# Mutating a minibinder against an ECF sigma factor

The target was an RNA polymerase sigma-70 factor of the ECF subfamily, from Pseudomonadota.

Target sequence: MSAEILKRACEGDRDAFSALIETHYDFIHAVAWRWSGVASDAEDIAQEVCIRLARAIRGFRGNSSLRTWLYTMTLNAVRDHQRQAARRSREEKRLANDPLYSSPPPEHDGSGDDALWAAVRTLPEKQRDAVLLVYAEGLSHAAAADVIGCSEKTVSWNLHEARKRLKDLLRKEAV

Starting binder: DAEAIKQMNLGMFVNLLERLFIFFANDKDEDDNEQENREAIERVLQILESIEGQIRDPALMRYYKRVRRRIRRYLAQ

Backbone model:
Amino acid sequence: MSAEILKRACEGDRDAFSALIETHYDFIHAVAWRWSGVASDAEDIAQEVCIRLARAIRGFRGNSSLRTWLYTMTLNAVRDHQRQAARRSREEKRLANDPLYSSPPPEHDGSGDDALWAAVRTLPEKQRDAVLLVYAEGLSHAAAADVIGCSEKTVSWNLHEARKRLKDLLRKEAV
Amino acid sequence: DAEAIKQMNLGMFVNLLERLFIFFANDKDEDDNEQENREAIERVLQILESIEGQIRDPALMRYYKRVRRRIRRYLAQ
Repeated sequence: MSAEILKRACEGDRDAFSALIETHYDFIHAVAWRWSGVASDAEDIAQEVCIRLARAIRGFRGNSSLRTWLYTMTLNAVRDHQRQAARRSREEKRLANDPLYSSPPPEHDGSGDDALWAAVRTLPEKQRDAVLLVYAEGLSHAAAADVIGCSEKTVSWNLHEARKRLKDLLRKEAV
Repeated sequence: DAEAIKQMNLGMFVNLLERLFIFFANDKDEDDNEQENREAIERVLQILESIEGQIRDPALMRYYKRVRRRIRRYLAQ
């Protein structure tokens, strides 16, 4: 995606915005799926992100890469969706005794990837975010710091702490 | 398409496993036990190999095999 298309989208060009969405939709959806763990929710969240992007693109200042900015927007949309789901679940538990309304586990095929994703989700929020942004998404420490809203040293410290916790969890699962 | 999305999530998962491998392999200057790091890398390889059957995208398969080879070579030392 050229910087020209991004600039034109920022200026309100609808064709440029459509091209931007087409280029990044699969990324947005994949992030939504990984964090939500539910395929139907991921589609709803990705559509919400596209709506938010249409409203927010004129305000994109390039303080971070577009991918970092899209990641942040997607993560916020996932968190909003989960808060709404939690409100519904509390209401429904009052009306029904059904464990179906505990946060359903992410869809998994029963492979070892379930255990690692579960371990990452148990990390404190800043550690989890650092791991996913730097290790899974491949962002630099500087870009991850921008998304989290902290210093690069804080990203490095959270990665160090997450590594220790993940190492222990992986060793125990191997046995 | 649900299959395309699954392949992207697998790609990010392979990326996560590679980064954990690199981190554990390069962390010899910490107080961490080399044996503990090696045990974690063995688990990373086990998890990585468990997802091979789910990979349909040829580019992802090539990347997966490169990562698997690197980890296997490290553990063979």

All structures and outcomes described here were predicted by computation, and none was measured in an experiment.

## 1. E30L

Binder E30, in helix 2, only grazed target H160. The prediction was that E30L might leave the binder about as potent as the starting design, which remained the current lead. Leucine settled against target H160, but this contact apparently added little.

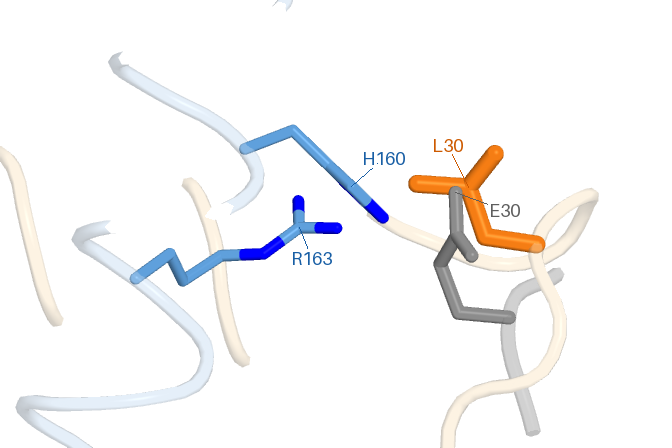
E30L near target H160 and R163, with the old side chain gray, the new one orange and target residues blue. Each close-up shows one of several predicted models, with close polar atoms joined by dashes; the text goes by what most predictions agree on, which may be fewer bonds.

## 2. E30D + S50R

In binder helix 2, E30 brushed target H160, while S50 lightly touched target G112 and D113. The call for E30D + S50R was that predicted binding fell sharply, and the pair was dropped. The mutant could not be placed reliably on the target, leaving no contacts to show which mutation was responsible.

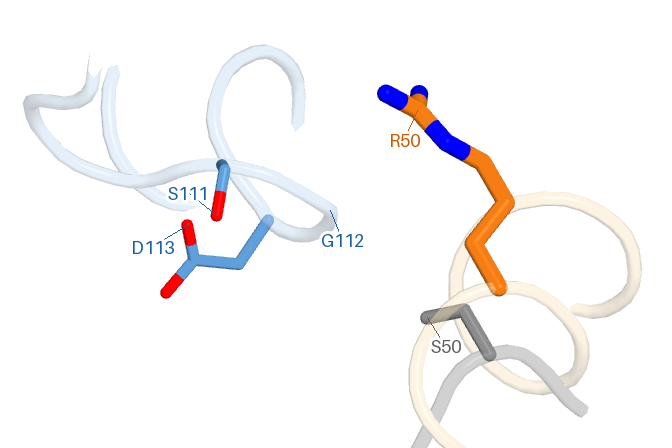
S50R beside target S111, G112 and D113.

## 3. M12W + N37D

Binder M12, in helix 1, lay against target E137, and binder N37, in helix 2, hydrogen-bonded to target K167. Once M12W + N37D was made, the modelled interaction was roughly preserved, and the current lead stood. Tryptophan contacted target A136 and E137 and hydrogen-bonded to the latter, while aspartate formed a salt bridge with target K167. The two effects may have been small or may have cancelled.

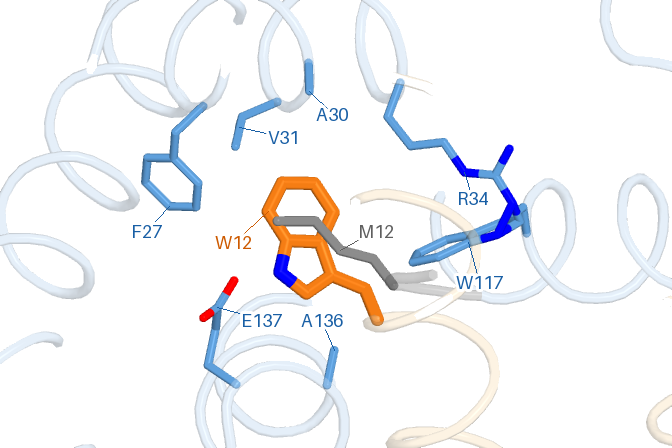
M12W among target F27, A30, R34, W117, A136 and E137.

## 4. R19F + D27Y

Binder R19, in helix 1, rested on target Y135, whereas binder loop residue D27 had no lasting contact. R19F + D27Y was annotated as probably a much worse binder and was set aside. No dependable bound structure emerged. Each mutation traded a charge for an aromatic ring, and either could have caused the loss.

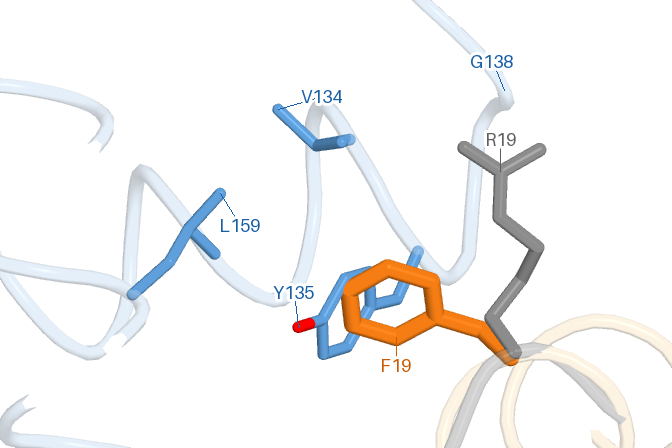
R19F, overlaid on the current lead's pose, near target V134, Y135, G138 and L159.

## 5. N9W + N37D

Binder N9, in helix 1, touched target W33, and binder N37 hydrogen-bonded to target K167. N9W + N37D was predicted to render the binder far less potent than the current lead, which was retained. The binding arrangement became uncertain. Because N37D had been tolerated in mutant 3, crowding by the tryptophan seemed the likelier cause, although N9W was never tested alone.

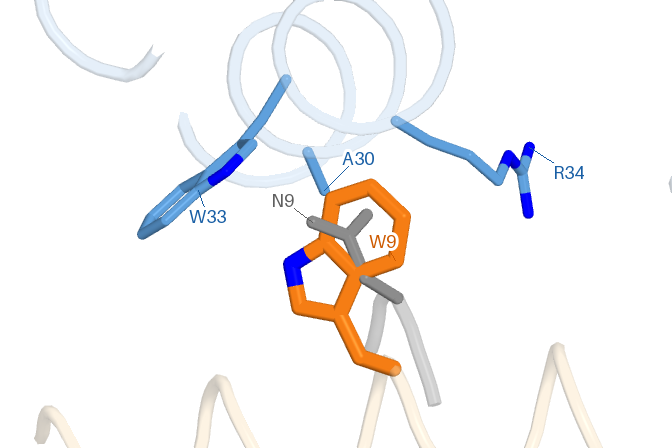
N9W beside target A30, W33 and R34.

## 6. E39Y + R43Y

In binder helix 2, E39 formed a salt bridge with target R171, and R43 lay along target L170, E173 and A174. For E39Y + R43Y, the computed call was that binding went steeply down, so neither mutation was kept. No convincing complex was obtained. Tyrosines may suit this charged stretch of the target poorly, but their separate effects were unknown.

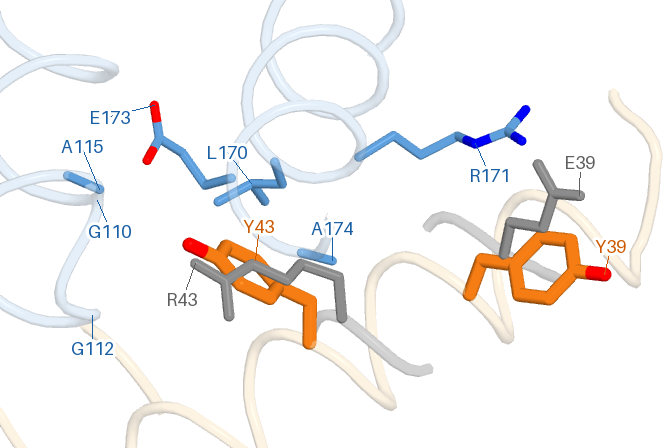
E39Y + R43Y near target L170, R171, E173 and A174.

## 7. Q46L + I51R

Also in binder helix 2, Q46 had no persistent partner, and I51 leaned on target D113. Once Q46L + I51R was made, the predicted interaction was undermined, and the current lead stayed.

Leucine reached target V175, and arginine touched target G112 and formed a salt bridge with D113. Binder R43 also gained a hydrogen bond to the backbone of target E173. However, the binder shifted, separating its L16 from target Y135 and its E36 from target R171. The new contacts may have cost more in overall fit than they returned.

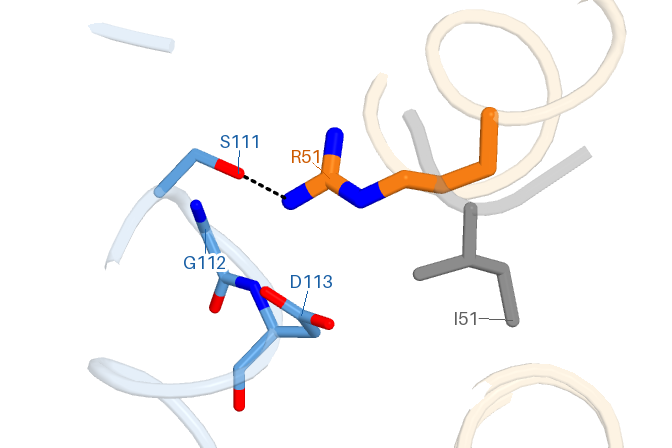
I51R beside target S111, G112 and D113.

## 8. L17F

Binder L17, in helix 1, made a hydrophobic contact with target L116. L17F was labelled a probably neutral change in predicted binding and was not adopted. Phenylalanine held no steady contact, while binder R43 gained a hydrogen bond to the backbone of target E173. The leucine contact was perhaps dispensable, or its loss was offset.

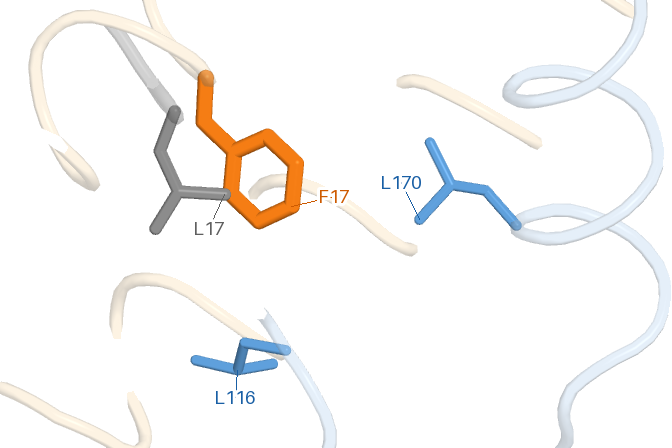
L17F near target L116 and L170.

## 9. D27W

Binder D27 sat in the loop between the helices without consistently touching the target. Modelling suggested that D27W might render the binder far less potent than the current lead, and it was rejected. There was no reliable complex to explain why. Since mutant 4 had also put an aromatic residue here, the loop may need a small or acidic side chain.

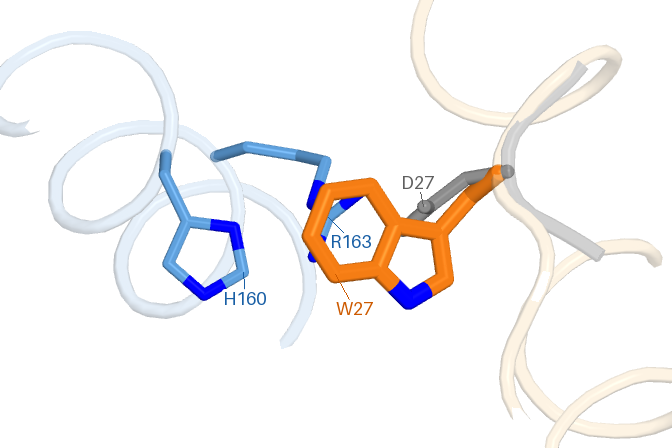
D27W, overlaid on the current lead's pose, near target H160 and R163.

## 10. F23E

Binder F23, in helix 1, pressed against target Y135 and R163. The call for F23E was that predicted binding rose greatly, and this mutant became the current lead. Glutamate kept both contacts and added a salt bridge with target R163. A flexible acid plausibly suited this arginine-bearing site better than a bulky, nonpolar ring, through its charge, its smaller size or both.

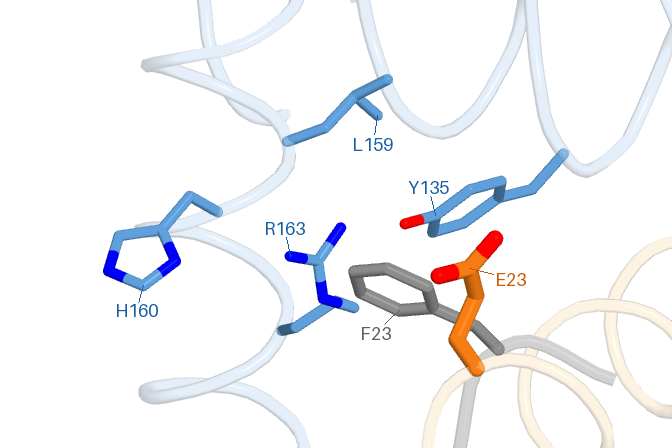
F23E among target Y135, L159, H160 and R163.

## 11. E23D + R43Y

Binder E23 now touched target Y135 and paired with R163, while binder R43 lay on target L170 and E173. Once E23D + R43Y was made, the modelled interaction was severely weakened, so the F23E design remained the current lead.

Aspartate retained the salt bridge and hydrogen-bonded to target Y135, and tyrosine covered target L170, E173 and A174. Binder N15 traded its contact with target A136 for a hydrogen bond to the Y135 backbone, and binder E36 lost a salt bridge with target R171. R43Y, shared with mutant 6, was a reasonable suspect, but the shorter acid could not be cleared.

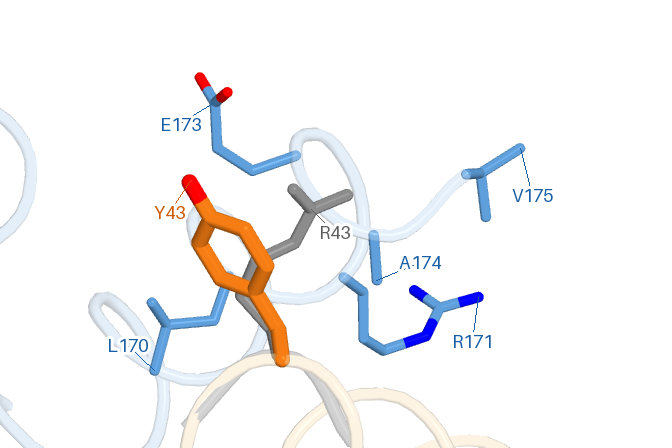
R43Y beside target L170, R171, E173, A174 and V175.

## 12. I5V

Binder I5, early in helix 1, nestled against target D26, H29 and A30. I5V was annotated as probably neutral for predicted binding, and isoleucine was retained. Valine reached the same residues, suggesting that a slightly smaller branched side chain sufficed.

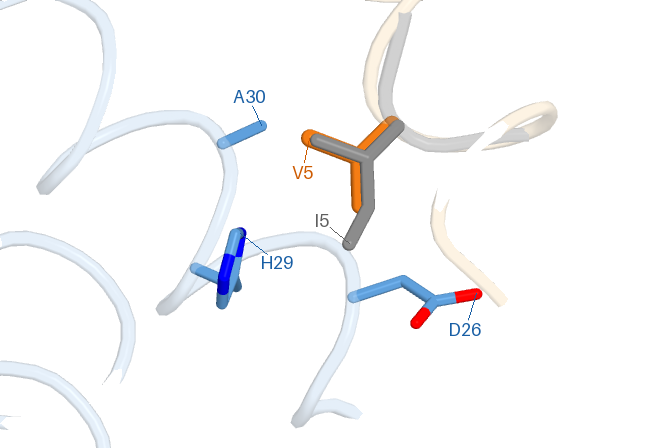
I5V against target D26, H29 and A30.

## 13. E23A

Binder E23 contacted target Y135 and held its salt bridge with R163. E23A was predicted to leave the binder about as potent as the current lead, which kept its glutamate.

Alanine still touched target R163, and binder D27 took over the salt bridge. Binder N15 again moved from target A136 to the Y135 backbone, and binder I47 left target G112. The benefit of F23E may therefore have come largely from removing the ring, with a nearby acid able to supply the charge.

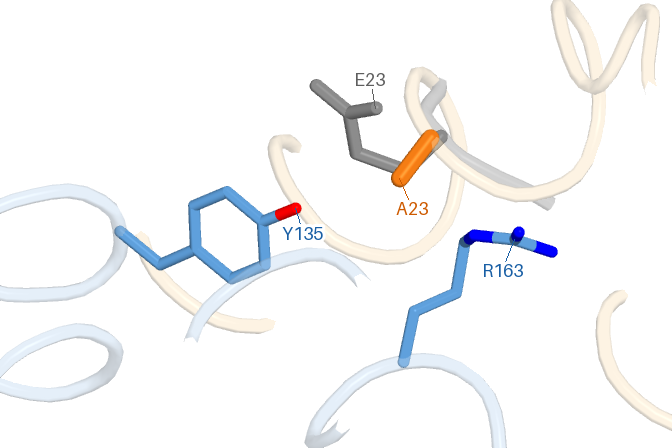
E23A near target Y135 and R163.

## 14. D1S + M12H

At the binder's N-terminus, D1 scarcely reached target D26, while binder M12 lay against target R34, A136 and E137. For D1S + M12H, the computed call was that binding went up markedly, and both mutations joined F23E in the current lead.

The serine backbone hydrogen-bonded to target D26. Histidine kept methionine's contacts and added hydrogen bonds to target R34 and E137. Binder E36 switched its salt bridge from target R171 to K167, and binder I51 replaced I47 against target G112. Serine may have relieved repulsion between acids, and histidine may have matched its charged neighbours better, but neither mutation was isolated.

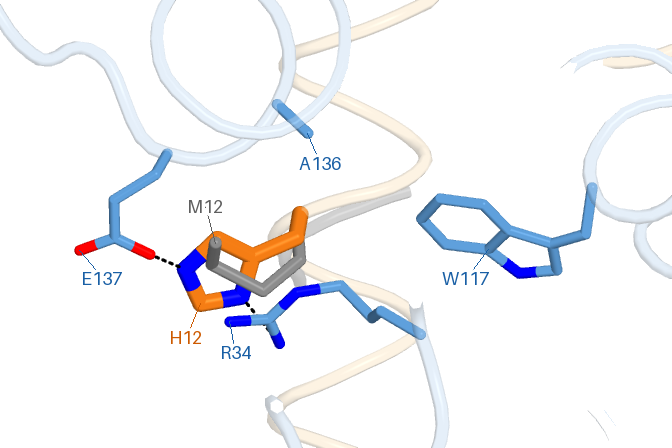
M12H among target R34, W117, A136 and E137.

## 15. L10R

Binder L10, in helix 1, made only glancing contact with target D113. Once L10R was made, the predicted interaction stayed much as in the current lead, and the mutation was not kept. Arginine found no stable partner despite the nearby acid, which may explain the lack of benefit. Elsewhere, binder L16 gained contact with target W117, and binder I51 lost contact with target G112.

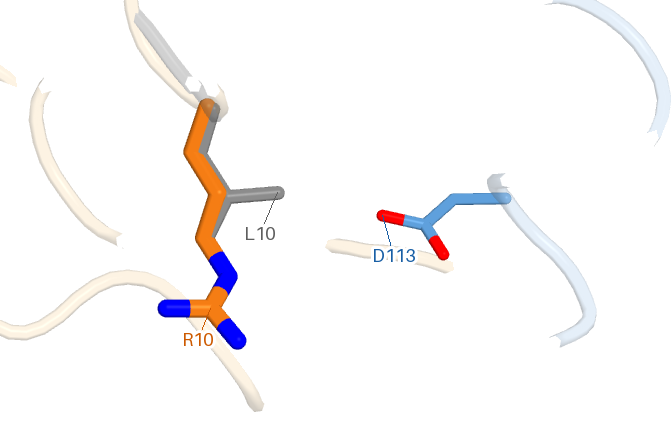
L10R near target D113.

## The best design and what the target favored

The best design carried D1S + M12H + F23E and was predicted to bind far better than the start, with a confidently modelled interface.

Final binder: SAEAIKQMNLGHFVNLLERLFIEFANDKDEDDNEQENREAIERVLQILESIEGQIRDPALMRYYKRVRRRIRRYLAQ

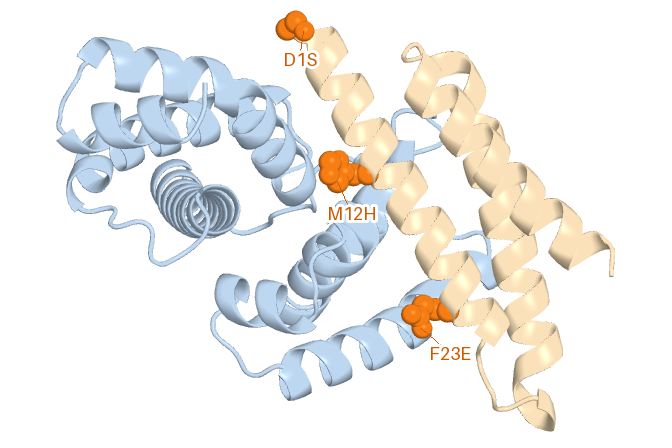
The final complex, with the target pale blue, the binder pale orange and the side chains changed by D1S + M12H + F23E as orange spheres.

The predictions favored a hydrophobic face on binder helix 1, with I5 and M8 against the target helix around A30, F13 against target L116 and W117, and L16 and L20 against target Y135. Polar groups complemented this face: binder N9 and H12 hydrogen-bonded to target R34, and H12 also to E137. Histidine at binder position 12 was favored together with serine at position 1. Binder position 23, facing target R163, preferred glutamate or alanine to phenylalanine.

In the binder's loop and helix 2, the favored design placed D27, E36, N37 and E39 as acidic or polar partners for target K167 and R171, and kept R43 against target L170. The predictions argued against bulky aromatics at binder positions 23 and 27. Less certainly, because these mutations came in pairs, they disfavored aromatics at binder positions 9, 19, 39 and 43, and arginine at 50 or 51.